# Swap by swap: a nanobody against HypA

The target is hydrogenase maturation factor HypA from Desulfovibrio.

Target sequence: MHEISLVQSLLCMAEEEIFRRNCARLLMARVEYGALSGVVPKALQFCFDAMIQGTPHEGARLELACLPLRLRCPFCGRVFGGQDQDALHLPCPGCGELFGHIVEQGKELILSRLEIL

Starting nanobody, numbered sequentially rather than by an antibody scheme: EVQLVESGGGLVQPGGSLRLSCAASGFTIRFNRMSWVRQAPGKGLEWIGVILVFGNTYYNPSLKSLVTISRDNSKNTLYLQMNSLRAEDTATYYCARNGDGGGGYDPDGLDIWGQGTTVTVSS

Predicted complex (target, then binder):
């Protein structure tokens, strides 16, 4: 499952940092994801909670924040977007062009903060 | 009730390879950080490496090219693969569980130890 692999990677990164800092457990991880990342937040949350059960990290929180979609029209240069991936399919608000919108932000998956003990 | 039992030690020629096993009982290795440590005759303890809960491994930099730690969670067993062995790798090898308060290279954080298995590298 896509979310299982993502959570595995996130937990591996978190555990690496915990080990390097001579700490023992994860308290919170913050993940920032783009609207076009393919992340399903509820599924990511479920996988995270399932994978930490029985481990020293049991009870850790996952905070999820969606990064807004940022597009650039290749014809007029207008920057537009929003929280909704549907903006990718709308005409450029500056010139009306329907095609070729360049995704400048919206595909990210970032582990942006850890709280550890 | 909680035990770690090492096996696979013995005599090996220089340049040879050996895989040590560590069978765990009374707890599940998948949910724990697990380490290998060795002690050469007349020397102190030397940490070899660790496998973390989610599978990352870290090694003593001086040994990194010689060793690989792995596990088989279905058999509740930890492994240490050693290659290109030298006379200085002669030691008693221990597996151990990392406790909640320990991290890094510090053996003081290891709360459950096996009895050890002896590896002798000699012509």
């Amino acid at each position: 499952m896509h979310e299982i692999s993502l959570v595995q990677s996130l937990l591996c990164m978190a555990e690496e940092e915990i080990f390097r800092r001579n700490c023992a457990r994860l308290l919170m991880a913050r993940v920032e994801y783009g609207a076009l990342s393919g992340v399903v937040p509820k599924a990511l949350q479920f996988c995270f909670d399932a994978m930490i059960q029985g481990t020293p990290h049991e009870g850790a929180r996952l905070e999820l924040a969606c990064l807004p979609l940022r597009l650039r029209c290749p014809f007029c240069g207008r920057v537009f977007g929003g929280q909704d991936q549907d903006a990718l399919h709308l005409p450029c608000p500056g010139c009306g062009e329907l095609f070729g919108h360049i995704v400048e932000q919206g595909k990210e998956l970032i582990l942006s903060r850890l709280e550890i003990l | 009730e909680v035990q770690l039992v090492e096996s696979g030690g013995g005599l090996v020629q220089p340049g040879g390879s050996l895989r040590l096993s560590c069978a765990a009982s009374g707890f599940t290795i998948r949910f724990n950080r697990m380490s290998w440590v060795r002690q050469a005759p007349g020397k102190g303890l030397e940490w070899i490496g660790v496998i973390l809960v989610f599978g990352n491994t870290y090694y003593n930099p001086s040994l990194k090219s010689l060793v690989t730690i792995s596990r088989d969670n279905s058999k509740n067993t930890l492994y240490l693969q050693m290659n290109s062995l030298r006379a200085e790798d002669t030691a008693t090898y221990y597996c151990a569980r990392n406790g909640d308060g320990g991290g890094g290279y510090d053996p003081d954080g290891l709360d459950i130890w096996g009895q050890g298995t002896t590896v002798t590298v000699s012509s």

All structures and binding outcomes here are computed, not measured.

## Y to P at position 58

Q: Is this swap in the nanobody's CDR2 favourable for binding?

A: It is predicted to be neutral, so the starting design remains the parent sequence. Proline keeps tyrosine's contact with target F19 but drops its hydrogen bond to target E16. Binder N56 picks up E16, which may compensate.

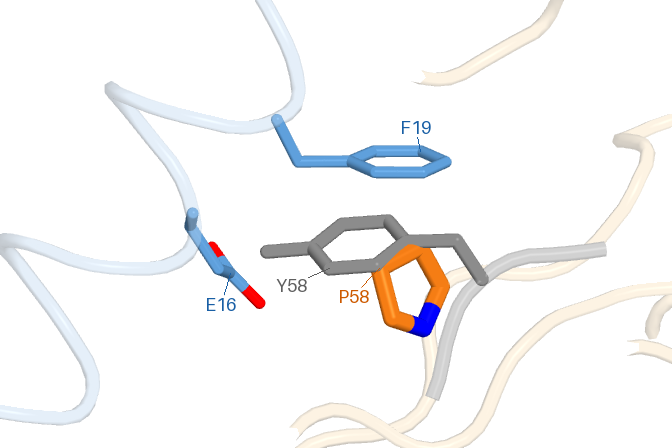
Y to P at position 58 beside target E16 and F19, with the old side chain gray, the new one orange and target residues blue. In every panel, a dashed line is a polar contact in that particular model; the text follows the consensus of the predictions, so the two can differ.

## F to G at position 31, R to V at 33, G to L at 103

Q: Is this trio beneficial, detrimental or neutral?

A: Neutral in the prediction, and it is set aside. In CDR1, G31 only grazes target G54 and T55, where phenylalanine rested, and V33 finds no lasting partner. In CDR3, L103 trades a backbone hydrogen bond to target N22 for contact with target I18 and F19. Gains and losses may cancel.

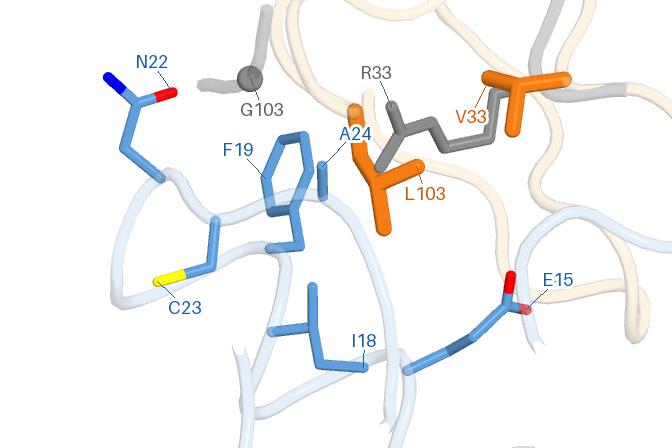
G to L at position 103 and R to V at 33, near target E15, I18, F19 and N22.

## Y to R at position 105

Q: Does this candidate gain or lose affinity?

A: It gains predicted affinity and becomes the parent sequence. This CDR3 tyrosine has no stable hold on HypA, whereas arginine lies against target F19. A long side chain over an aromatic ring may outweigh the two hydrogen bonds lost, from binder Y58 and G103 to target E16 and N22.

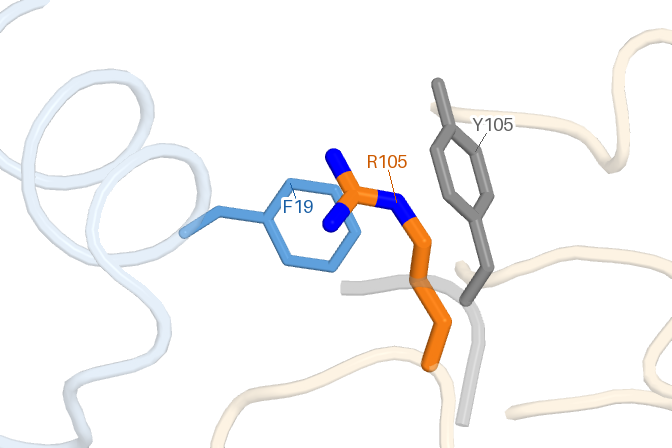
Y to R at position 105, with target F19.

## R to N at position 105

Q: Does this swap give HypA a stronger partner than the parent sequence?

A: No, a weaker one is predicted, so R105 stays. The shorter asparagine leaves target F19 and only brushes N22, while binder R33 loses its hydrogen bond to the target's A24 backbone. In this parent sequence, reaching F19 seems to matter.

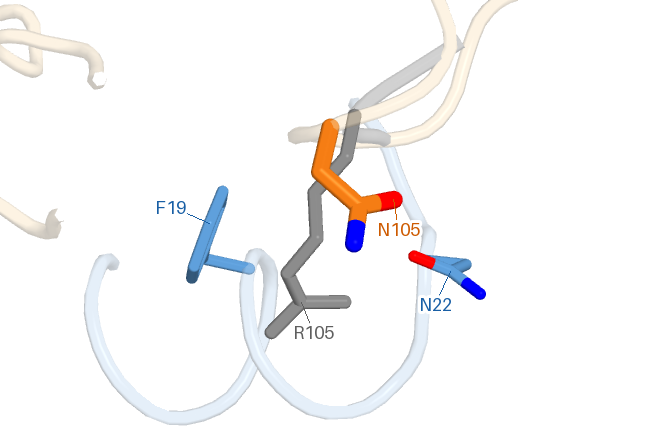
R to N at position 105, with target F19 and N22.

## L to I at position 52, F to L at 54, R to S at 105

Q: Do these swaps enhance binding?

A: No, predicted binding falls sharply, and none is kept. In the parent sequence, binder L52 touches target E15 and F19, binder F54 nestles among target L11, C12, E15, M51 and H57, and binder R105 meets F19. Reshaping or shrinking all three may strip away too much packing, but the candidate cannot be placed reliably, and no single swap can be blamed.

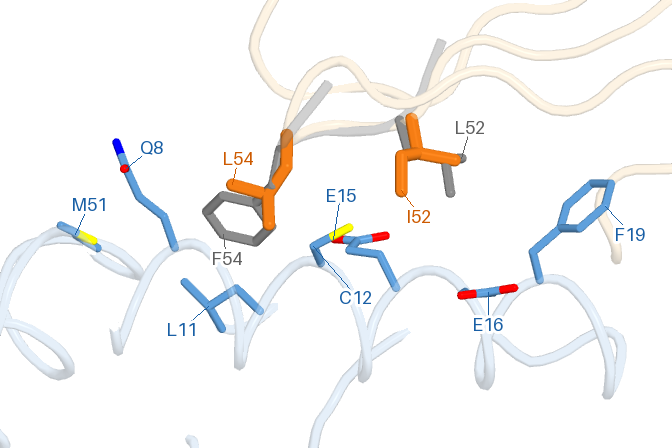
F to L at position 54 and L to I at 52, near target L11, E15, F19 and M51.

## F to L at position 31, G to R at 103

Q: Could this pair boost binding?

A: Yes, a boost is predicted, and both swaps carry forward. Leucine preserves the contact with target G54 and T55, while arginine settles against target N22 and C23, which glycine only skimmed. Binder F54 loses target H57. Fuller contact with the target loop may explain the gain, though neither swap is tested alone.

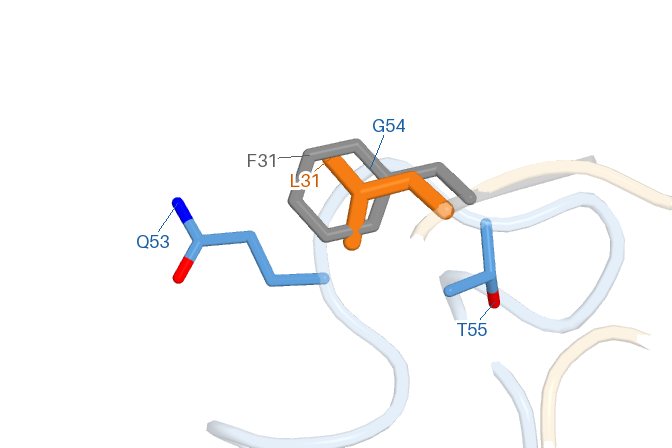
F to L at position 31, with target Q53, G54 and T55.

## V to W at position 53

Q: Is tryptophan a favourable change here?

A: No, it is predicted to be strongly unfavourable, so valine stays. In CDR2, V53 fits against target E15 and T55, and its backbone hydrogen bonds to E15. Tryptophan yields no dependable bound structure, perhaps because its large ring cannot fit there.

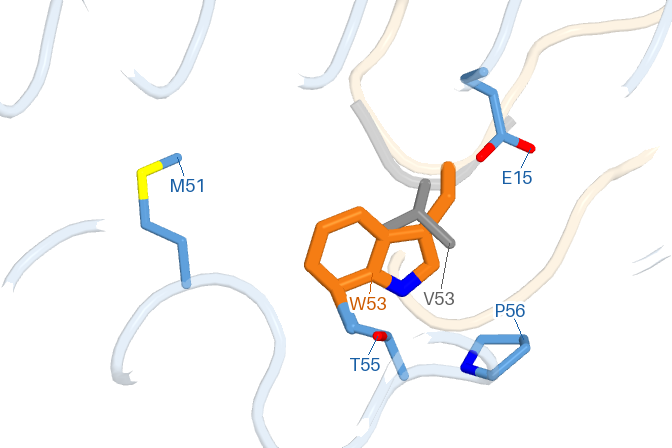
V to W at position 53, with target E15, M51, T55 and P56.

## V to E at position 53, R to E at 103

Q: Which label fits this pair: beneficial, detrimental or neutral?

A: Detrimental, by a large predicted margin, and both are dropped. No trustworthy arrangement emerges to show new contacts. Glutamate at 53 would put negative charge beside target E15, and replacing R103 may disturb contact with target N22 and C23. Either could hurt, although both candidates that replace V53 fare badly.

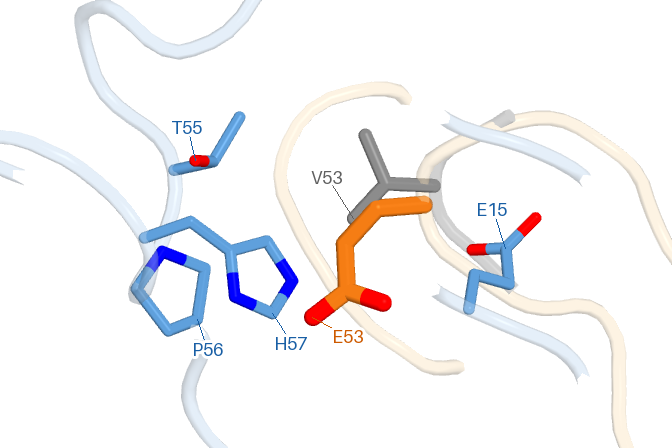
V to E at position 53, with target E15, T55, P56 and H57.

## R to H at position 33, G to N at 101, G to V at 104

Q: Does affinity rise or fall with these swaps?

A: Predicted affinity rises, making this the parent sequence. Binder H33 keeps the hydrogen bond to the target's A24 backbone, and N101 adds one to target R25. Binder V104 covers hydrophobic target I18 and F19, while its backbone bonds to target N22 and the C23 backbone. Binder R105 also gains N22, though Y58 leaves target E16. Replacing two flexible glycines may steady CDR3, but the credit belongs to the trio.

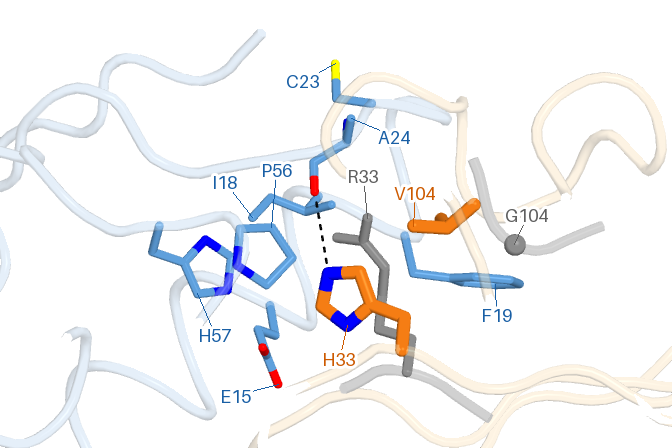
R to H at position 33 and G to V at 104, near target I18, F19, C23 and A24.

## Y to H at position 58

Q: Does histidine make the nanobody a stronger partner?

A: No, an equivalent one is predicted, and Y58 stays. Histidine retains target F19, and both it and binder N56 form hydrogen bonds to target E16, while binder F54 loses target H57. Bonds to E16 may earn little because water already serves that acidic group well.

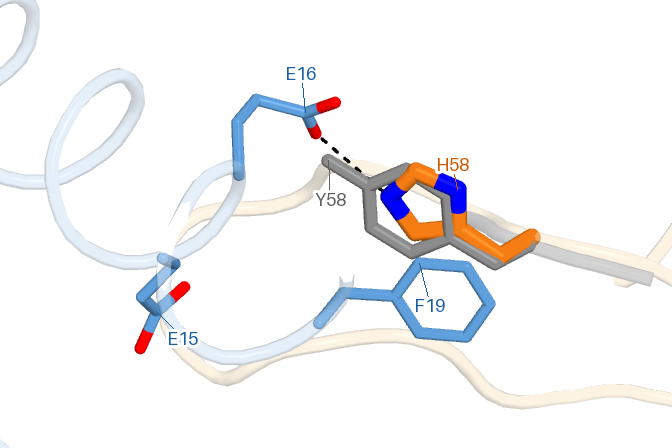
Y to H at position 58, with target E15, E16 and F19.

## D to R at position 100, R to G at 105

Q: Is binding enhanced by this CDR3 pair?

A: No, modelled binding is essentially unaltered, and neither is kept. Binder R100 touches target P56 as aspartate does. Glycine at 105 gives up close contact with target F19 and N22, plus hydrogen bonds to the target's F19 and R20 backbones. The contacts do not explain why this costs so little, though binder V104 now also covers F19.

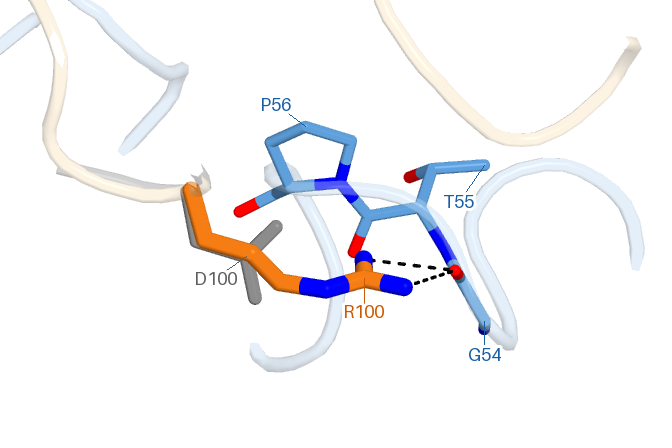
D to R at position 100, with target G54, T55 and P56.

## D to V at position 100

Q: Could valine here strengthen binding?

A: No, binding is expected to stay level, so D100 remains. Valine also rests on target P56. Acidic, basic and hydrophobic residues all make this contact, suggesting that charge matters little here.

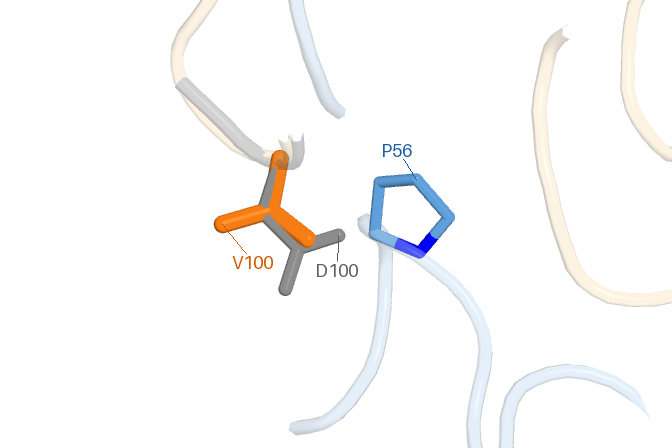
D to V at position 100, with target P56.

## Y to K at position 58, G to M at 102, R to Y at 103

Q: Is this combination favourable?

A: No, it is predicted to be unfavourable and is discarded. Binder K58 forms a salt bridge with target E16, Y103 lies against target N22 and C23, and M102 hardly reaches target A24. Meanwhile, binder H33 loses its hydrogen bond to A24, and the V104 and R105 backbones lose theirs to N22. That network may be worth more than the new charge pair.

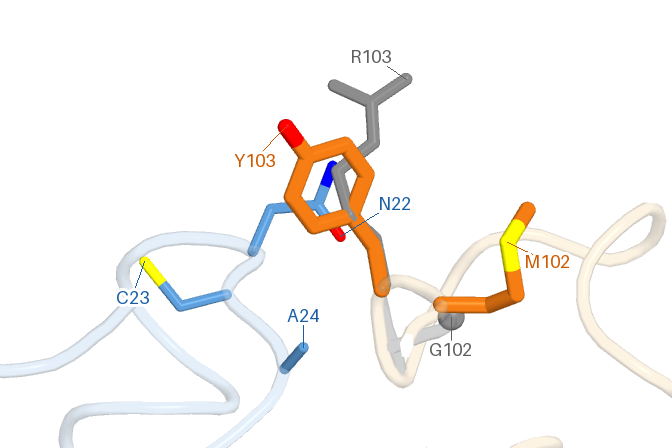
R to Y at position 103 and G to M at 102, with target N22, C23 and A24.

## R to M at position 105

Q: Does the methionine candidate gain or lose affinity?

A: Neither: computed affinity is about the same, and R105 stays. Methionine lacks arginine's side-chain hydrogen bonds but preserves the contact with target F19 and N22, including the backbone bond to N22. Positive charge appears dispensable in this parent sequence.

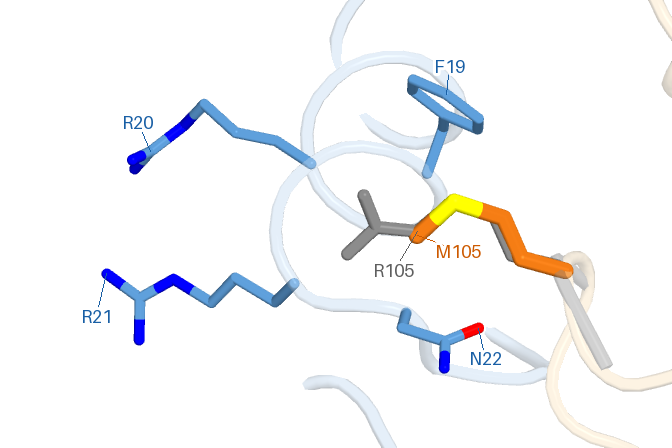
R to M at position 105, with target F19, R20, R21 and N22.

## L to Q at position 31

Q: Does glutamine offer HypA a stronger partner?

A: No, a comparable one is predicted, so L31 remains. Glutamine keeps target G54, adds T55 and hydrogen bonds to the target's Q53 backbone. The new bond may only repay the cost of shedding water.

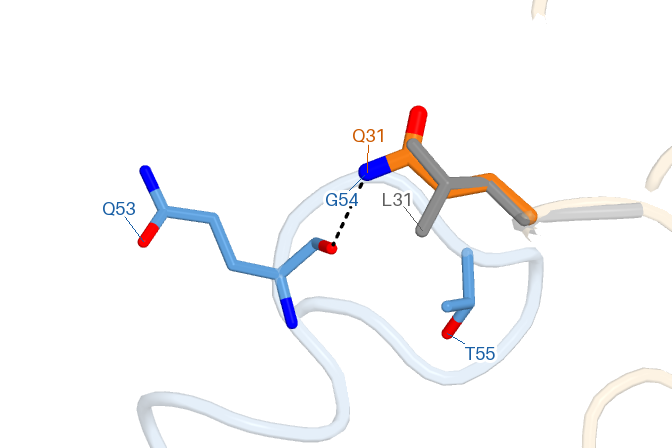
L to Q at position 31, with target Q53, G54 and T55.

## Y to N at position 58, G to I at 102, V to Y at 104

Q: Does this trio improve binding?

A: No, predicted binding is greatly diminished, and the parent sequence stands. Binder N58 and Y104 still touch target F19, and I102 moves onto target I18 and F19. However, position 104 loses its backbone bonds to target N22 and C23, and binder H33, D100 and N101 let go of target A24, P56 and R25, respectively. Added bulk may displace CDR3, though the swaps cannot be judged separately.

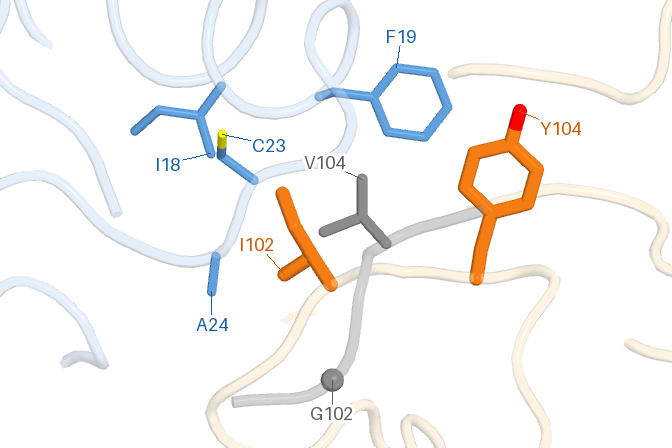
V to Y at position 104 and G to I at 102, with the old binder laid onto the new pose near target I18, F19, C23 and A24.

## The resulting design

The best design is predicted to bind far better than the start. It carries F to L at position 31, R to H at 33, G to N at 101, G to R at 103, G to V at 104 and Y to R at 105.

Final sequence: EVQLVESGGGLVQPGGSLRLSCAASGFTIRLNHMSWVRQAPGKGLEWIGVILVFGNTYYNPSLKSLVTISRDNSKNTLYLQMNSLRAEDTATYYCARNGDNGRVRDPDGLDIWGQGTTVTVSS

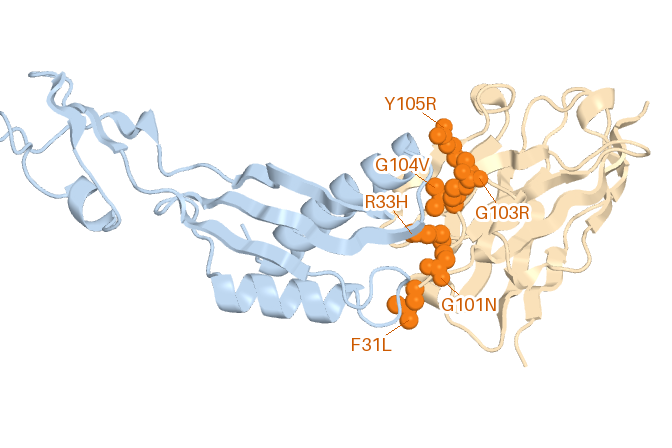
The whole final complex, with HypA pale blue, the nanobody pale orange and side chains that differ from the start as orange spheres.

## What HypA wants from a binder

The predictions favor hydrophobic cover for the target's helical I18 and F19. Binder V104 touches both, while framework W47 and V50, along with Y58 and R105, surround F19. They also favor leaving the CDR2 core intact around target E15: L52, a compact nonpolar V53, and an aromatic F54 that reaches target L11 and M51.

Along target N22 to R25, the favored arrangement uses polar binder H33 and N101 for hydrogen bonds, a long R103 for packing, and backbone bonds from positions 104 and 105. Arginine at 105 helps early but seems less necessary once that network forms. Binder positions 31, 58 and 100 tolerate varied chemistry.

The predictions argue against bulk at binder position 53. Less certainly, because the swaps come in groups, they disfavor acid at 53 or 103, trimming F54, and large residues at 102 or 104. Extra polar bonds to target E16 or Q53 bring no predicted gain, so preserving the existing packing and backbone bonds comes first.